The binder covered a patch of strands, loops and helical segments on the tyrosine specific protein phosphatases domain-containing protein from Aequorivita sp. H23M31, a surface of mixed polar and hydrophobic character.

Target sequence: MLESYKLTEINNCKIFIAPCPRGGGLLEDDIRELSDLNISLLISLLTFTESAQLELSAEADVCRSYSVDFINFPIMDKGICGFDNFVEFIELIYHKTQEMNSILIHCQHGVGRSGMIALGLMVKSGKDLEESIKLVSKNRGYTIPQSISQRKLLSAYYKSLL

Starting minibinder, 80 residues: QREEYLRRMRELYARFRELRESGSDDFEELRRIYEEFLEILAKFEEARKQSGEEISDEDSSFISDFFFWYFFYQYRYENR

Backbone model:
Amino acid sequence: MLESYKLTEINNCKIFIAPCPRGGGLLEDDIRELSDLNISLLISLLTFTESAQLELSAEADVCRSYSVDFINFPIMDKGICGFDNFVEFIELIYHKTQEMNSILIHCQHGVGRSGMIALGLMVKSGKDLEESIKLVSKNRGYTIPQSISQRKLLSAYYKSLL
Amino acid sequence: QREEYLRRMRELYARFRELRESGSDDFEELRRIYEEFLEILAKFEEARKQSGEEISDEDSSFISDFFFWYFFYQYRYENR
Repeated sequence: MLESYKLTEINNCKIFIAPCPRGGGLLEDDIRELSDLNISLLISLLTFTESAQLELSAEADVCRSYSVDFINFPIMDKGICGFDNFVEFIELIYHKTQEMNSILIHCQHGVGRSGMIALGLMVKSGKDLEESIKLVSKNRGYTIPQSISQRKLLSAYYKSLL
Repeated sequence: QREEYLRRMRELYARFRELRESGSDDFEELRRIYEEFLEILAKFEEARKQSGEEISDEDSSFISDFFFWYFFYQYRYENR
């Protein structure tokens, strides 16, 4: 069973973060479970190398087989992306919330990279950054964002929306 | 070795950006550049895993930005 954490709803779309699905022969079981839970879009933040090492290279194909949309936006483990690209990716996800039932965002552990993207989406939707940090951190059981760089990116993004 | 991989990846990113900014529609050349980048990235990630070294914000940012630009490049092309 994939352990997912519901954070909020945006435009009636449920937003989750989670660890990656189990790989190899267990991947289909986990994706089928996501489909049964009405997850409309699965977003992987893994690099191609991480996906291969975790036996998740078939993730897109398996999602397609169960009518789950799939996007891979790789971010290096413990890293960030550029500000302009962060803005554009959050815009894309935000527009998807207007069309979809549920979106699940994962990296390997569902904490750092996933939390950063989820927080970006929450502030895009109009939520206060500090309130969102408290909610995500409480729901996941870890301090999120996990790094100073991730916090700086989120703070800059939040300010750009005010 | 790690520095050489990073240098090669930065060169490929710069070439990708140069071709894109010049208005090139040689999609096969852009794809070949990205595929070479992915090959070098795999070697870089393996070397980093063995050494245990963390990636700097500067390095992670440009690598993730290359992924992003290629993703949106393909997205716009497929939805034109």

All complexes were modeled, so structures and binding outcomes alike were predictions, not measurements. Each variant was compared with the parent sequence, the best design up to that point, and its substitutions were kept only if it improved on that parent.

## Variant 1

S60F, S64V and F67I altered helix 3 of the starting binder, which had no reliable placement on the target. The predicted effect was negative. The variant could not be placed reliably either, so no contacts explained the result.

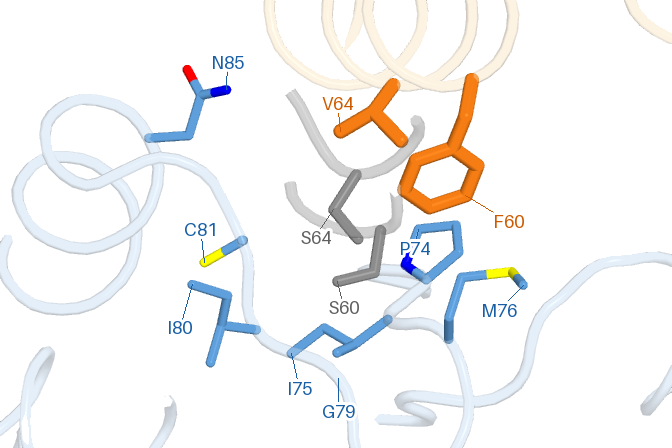
Binder substitutions S64V and S60F near target Met76, Ile80 and Cys81, with old side chains gray, new ones orange and target residues blue. Throughout, dashed lines are the polar contacts of just the one model drawn; the text follows the consensus of the predictions, so the two can differ.

## Variant 2

F44Y, I63L and F67Q replaced residues with no established contacts. This variant was predicted to bind far better and became the parent sequence. A defined interface appeared: binder Tyr44 and Leu63 lay against target Met76, while binder Gln67 met target Thr47 and Pro74 and hydrogen-bonded to the Phe48 backbone. An amide can make that bond where phenylalanine cannot, which may have helped, although no substitution was tested alone.

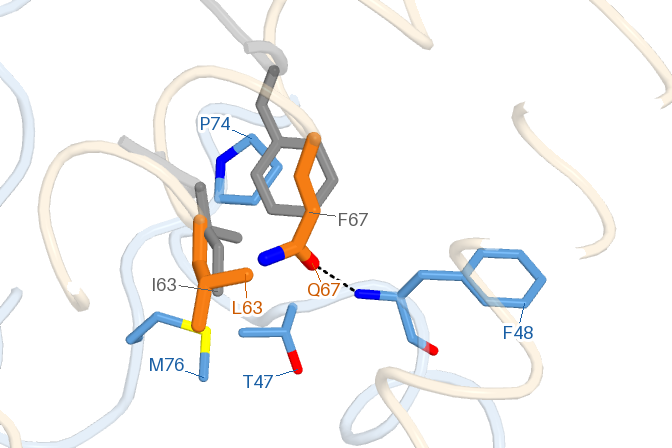
Binder F67Q and I63L beside target Thr47, Phe48, Pro74 and Met76.

## Variant 3

S60W and S64M replaced serines that hydrogen-bonded to the target backbone, Ser60 at Ile80 and Ser64 at Met76 and Ile80. The pair was predicted to destabilize the complex greatly. No dependable pose remained, perhaps because bulky side chains lacking hydroxyls fitted poorly so near the target loop.

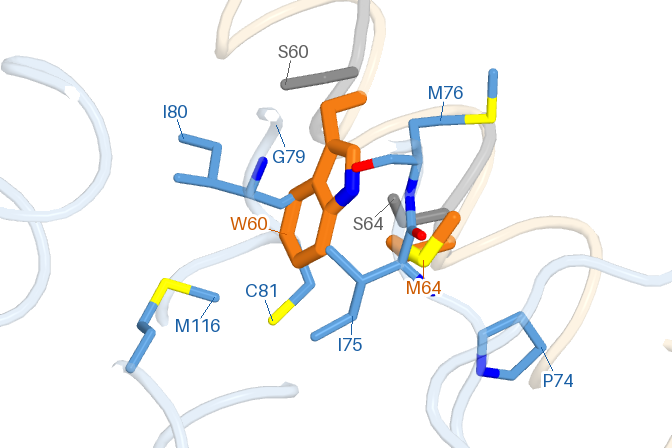
Binder S60W and S64M, overlaid on the parent pose, near target Met76, Ile80 and Cys81.

## Variant 4

A42T, E45Y and F68V came together. Binder Ala42 grazed target Thr49, Glu45 hydrogen-bonded to target Thr47 and Thr49, and Phe68 rested on target Phe73 and Asn85. The set was expected to reduce affinity. Binder Thr42 gained a bond to Thr49 and Val68 kept the old partners, but Tyr45 lost the glutamate's bonds, and Leu41 and Tyr44 left target Met76. These losses probably outweighed any relief of repulsion between binder Glu45 and target Glu50.

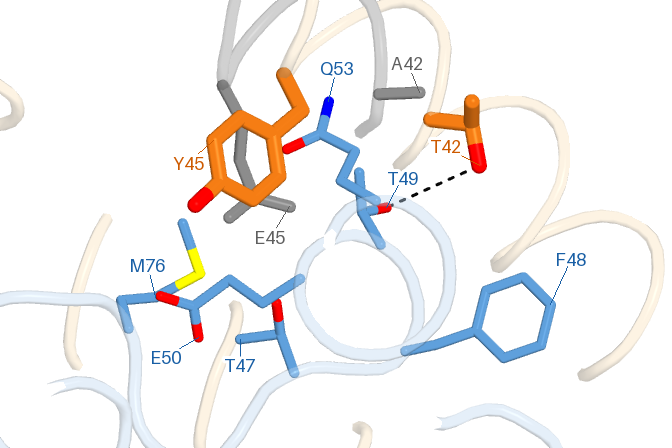
Binder E45Y and A42T facing target Thr47, Thr49 and Glu50.

## Variant 5

Y44I changed a contact with target Met76, and D65E lengthened an aspartate bonded to target Asn85 and the Gly82 backbone. The predicted effect was strongly negative. The binder's placement became uncertain, possibly through lost aromatic packing or a carboxylate pushed out of position.

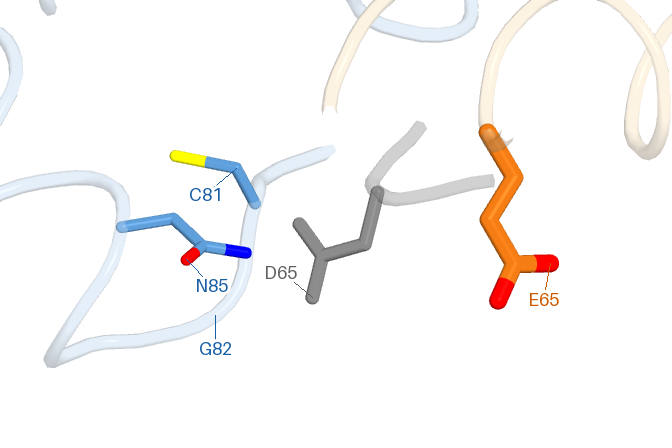
Binder D65E near target Cys81, Gly82 and Asn85.

## Variant 6

D57F and S60A removed polar groups. Binder Asp57 had a hydrogen bond to target Ser149 and a salt bridge to Lys152, while binder Ser60 bonded to the target Ile80 backbone. The changes were expected to hurt badly. No convincing complex emerged. Alanine is too small to crowd the loop, so lost polar bonds or the bulk of Phe57 seemed likelier causes.

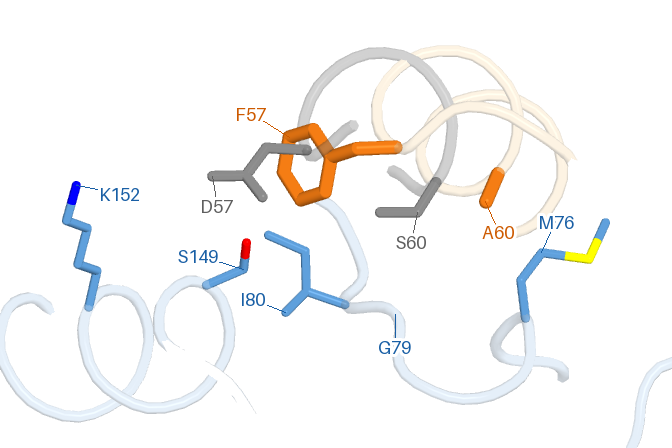
Binder D57F and S60A with target Ile80, Ser149 and Lys152.

## Variant 7

In L41Y, I55S and F71H, the original leucine and isoleucine touched target Met76, and the phenylalanine touched target Asn72 and Pro74. The variant was predicted to bind far worse. Its pose was unresolved, but each replacement was more polar, which may have eroded hydrophobic packing.

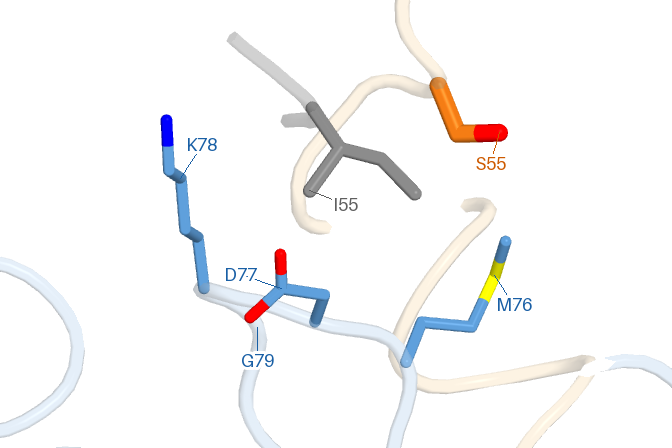
Binder I55S beside target Met76, Asp77, Lys78 and Gly79.

## Variant 8

S60Q and Q67M replaced residues bonded to the target backbone at Ile80 and Phe48, respectively. They were expected to reduce affinity sharply. Binder Gln60 kept its bond but lost packing against target Met76 and Gly79, while binder Met67 packed without bonding. Binder Leu41 and Tyr44 also left Met76, and Glu45 lost its bond to target Thr47, suggesting a wider loosening.

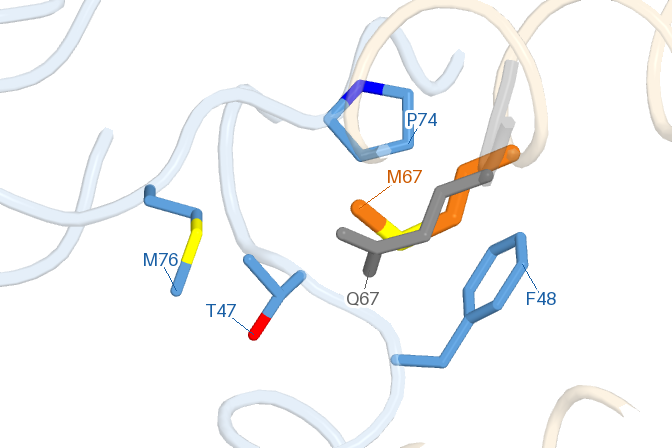
Binder Q67M among target Thr47, Phe48, Pro74 and Met76.

## Variant 9

S64H, D65N and F71Y changed the serine and aspartate bonded to the target loop backbone and the ring lying on target Asn72 and Pro74. The combination was predicted to destabilize the complex. Binder His64 bonded instead to target Asn85 and the Pro74 backbone, Asn65 retained only its bond to Asn85, and Tyr71 traded Pro74 for target Phe48. The new contacts apparently did not make up for the original backbone bonds.

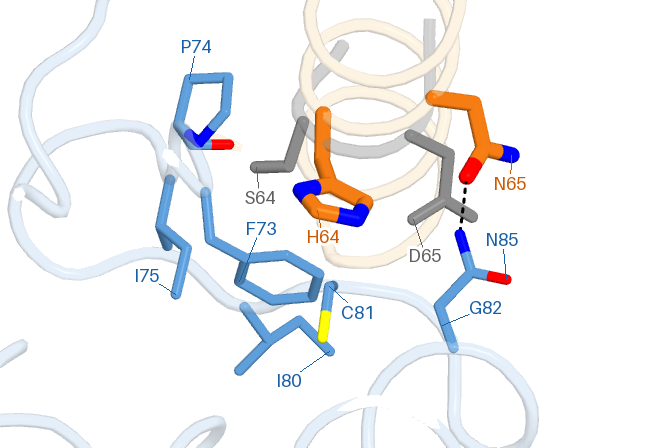
Binder S64H and D65N near target Pro74, Ile80, Gly82 and Asn85.

## Variant 10

R48F, S60N and L63M followed. Binder Arg48 bonded to the target Asp77 backbone, and binder Ser60 and Leu63 both touched target Met76. The predicted effect was large and negative. No trustworthy pose was left to explain it, though disturbed packing around Met76 was plausible.

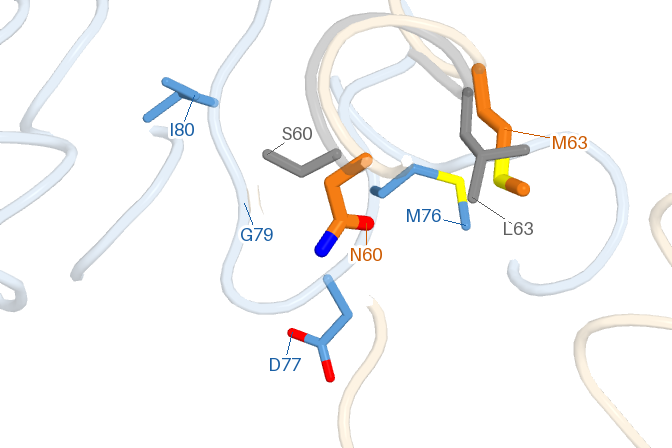
Binder S60N and L63M beside target Met76, Gly79 and Ile80.

## Variant 11

L38R replaced a leucine resting on target Phe48, and Y75H a tyrosine with no consistent target contact. The pair was expected to enhance affinity and entered the parent sequence. Binder Arg38 stayed on Phe48 and binder Phe37 joined it, while His75 found no lasting partner. Arginine can lie along an aromatic ring with its charge exposed to water, a possible advantage here, though His75 may have contributed indirectly.

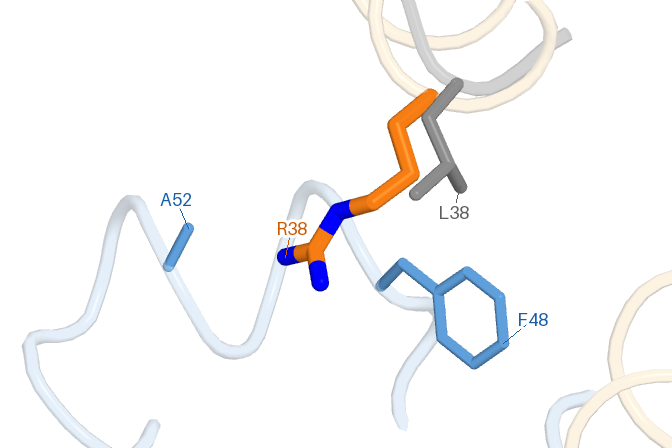
Binder L38R with target Phe48 and Ala52.

## Variant 12

L63V shortened a side chain on target Met76, and Q67F replaced the amide bonded to the target Phe48 backbone. This design was predicted to bind much worse. Binder Val63 still reached Met76, but Phe67 lost the bond and the contact with target Thr47, and the salt bridge to target Lys152 disappeared. The result was consistent with a preference for glutamine at binder position 67.

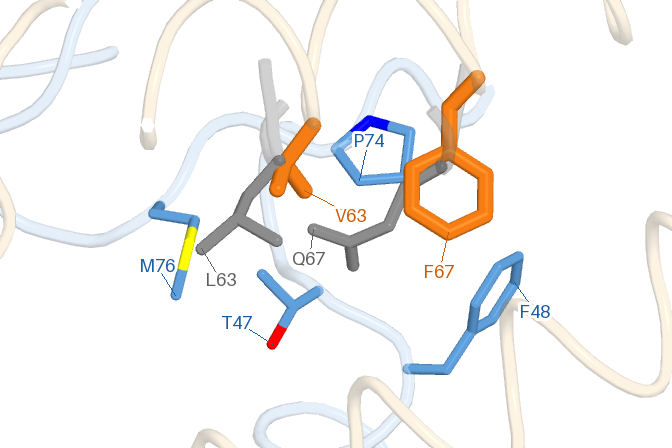
Binder Q67F and L63V near target Phe48, Pro74 and Met76.

## Variant 13

A42T and S61N enlarged an alanine that brushed target Thr49 and a serine against target Cys81. They were expected to hurt. Binder Thr42 again bonded to Thr49, and Asn61 spread over target Ile80, Cys81 and Gly82. However, binder Asp57 lost its salt bridge, Ser60 left target Met76 and Trp69 left target Asn85, so the added bulk may have shifted helix 3.

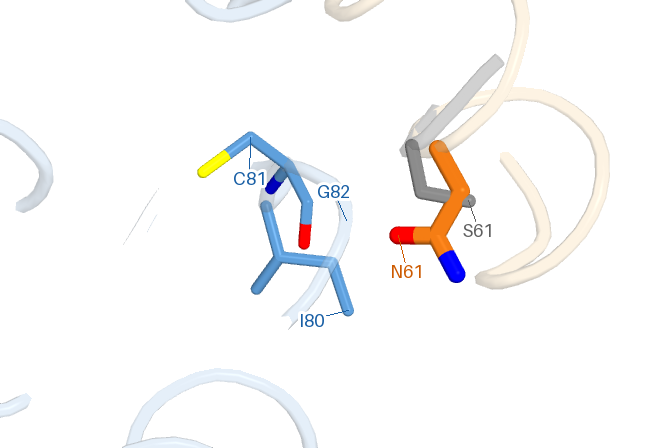
Binder S61N alongside target Ile80, Cys81 and Gly82.

## Variant 14

D57F, S60N and L63D altered the binder's partner for target Ser149 and Lys152, together with residues against target Met76. They were predicted to destabilize the complex severely. The binder had no settled position. Placing a charge beside methionine while removing one beside lysine probably contributed.

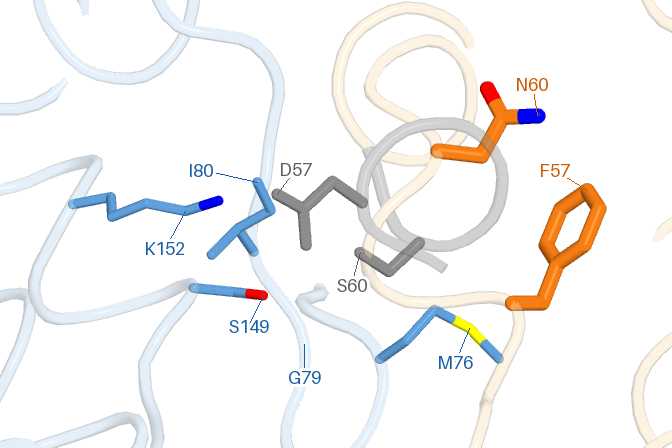
Binder D57F and S60N, superimposed on the parent pose, with target Met76, Ile80, Ser149 and Lys152.

## Variant 15

Y34F changed a ring touching target Phe48, and F68R one touching target Phe73 and Asn85. The predicted effect was positive, and both were carried forward. Binder Arg68 preserved the packing while adding a hydrogen bond to Asn85 and a salt bridge to target Glu88. Binder Phe34 made no persistent contact, so the arginine was the likelier, though unproven, source of the gain.

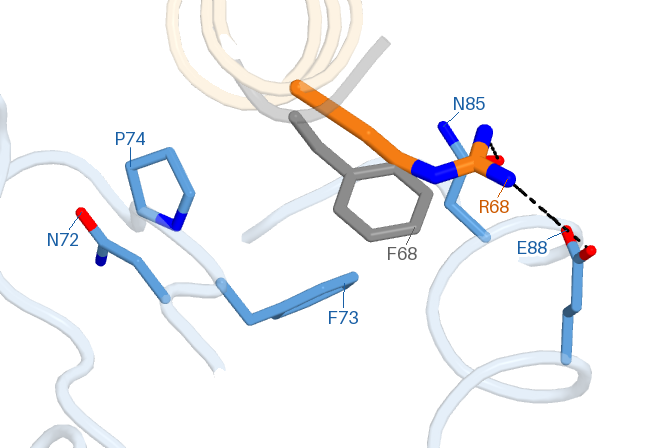
Binder F68R facing target Phe73, Asn85 and Glu88.

## Variant 16

R48K replaced the arginine bonded to the target Asp77 backbone, and L63A trimmed the leucine on target Met76. The variant was predicted to bind worse. Binder Lys48 only skimmed Asp77. Binder Ala63 still touched Met76 but presumably buried less of it.

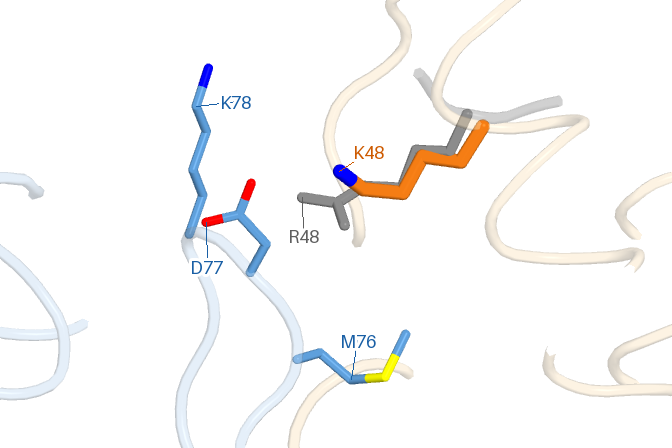
Binder R48K near target Met76, Asp77 and Lys78.

## Variant 17

I55A and D65S shortened a binder loop residue on target Met76 and the aspartate bonded to target Gly82 and Asn85. They were expected to reduce affinity greatly. No clear pose survived, perhaps because the smaller side chains could not reach those partners.

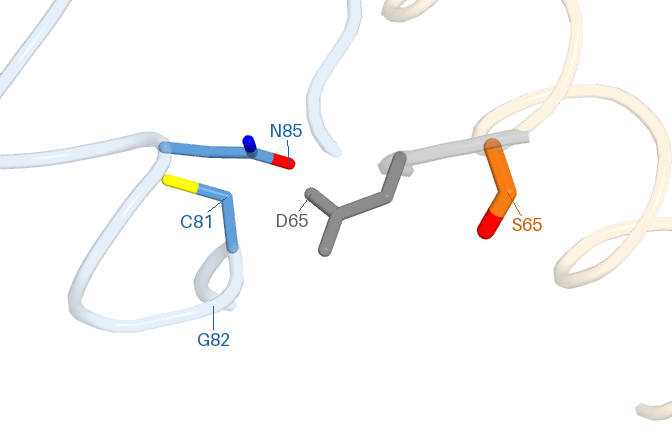
Binder D65S beside target Cys81, Gly82 and Asn85.

## Variant 18

R48L replaced the arginine bonded to target Asp77, and F71V a ring spanning target Phe48, Asn72 and Pro74. Together they were predicted to stabilize the complex, and both were kept. Binder Leu48 had no regular target partner, and Val71 touched only Pro74. The contacts did not explain this gain.

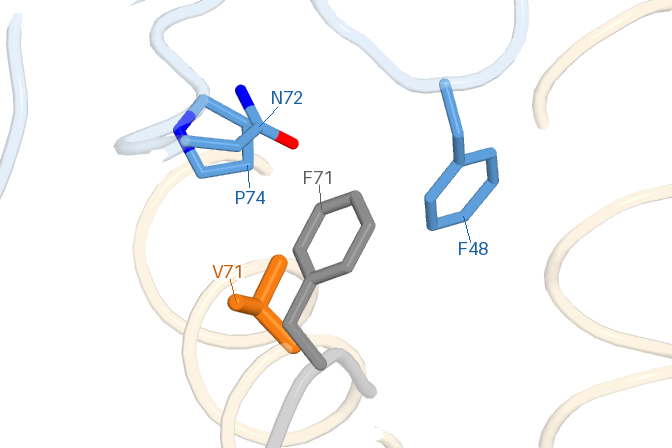
Binder F71V with target Phe48, Asn72 and Pro74.

## The resulting design

Variant 18 was the best overall and was predicted to bind far better than the start. It carried Y34F, L38R, F44Y, R48L, I63L, F67Q, F68R, F71V and Y75H.

Final sequence: QREEYLRRMRELYARFRELRESGSDDFEELRRIFEEFREILAKYEEALKQSGEEISDEDSSFLSDFQRWYVFYQHRYENR

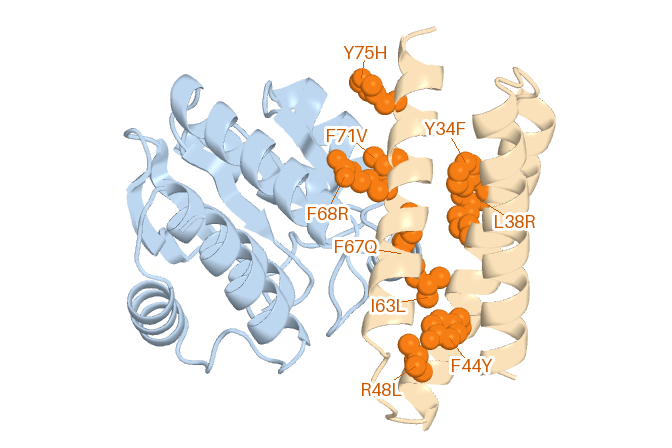
The final complex, with the target pale blue, the binder pale orange and side chains that differ from the start as orange spheres.

## What the predictions favored

Because substitutions always came in groups, preferences at single positions remained inferences. The predictions favored hydrophobic cover for target Met76, supplied by binder Leu41, Tyr44, Ile55 and Leu63. Target Phe48 took aromatic or long side chains, namely binder Phe37, Arg38, Leu41 and Tyr70.

Around that packing, they favored polar groups able to reach the target backbone: small serines at binder positions 60 and 64, aspartate at 65 and glutamine at 67. At the edges, binder Glu45 bonded to target Thr47 and Thr49, binder Asp57 to target Ser149, and binder Arg68 to target Asn85 and Glu88. Aliphatic residues were acceptable at binder positions 48 and 71.

The predictions disfavored every variant that replaced binder Asp57, Ser60, Ser64, Asp65 or Gln67, as well as those that shrank the hydrophobic residues around target Met76 or made them more polar. They also weighed against adding a new hydrogen bond at the cost of existing contacts with that target loop.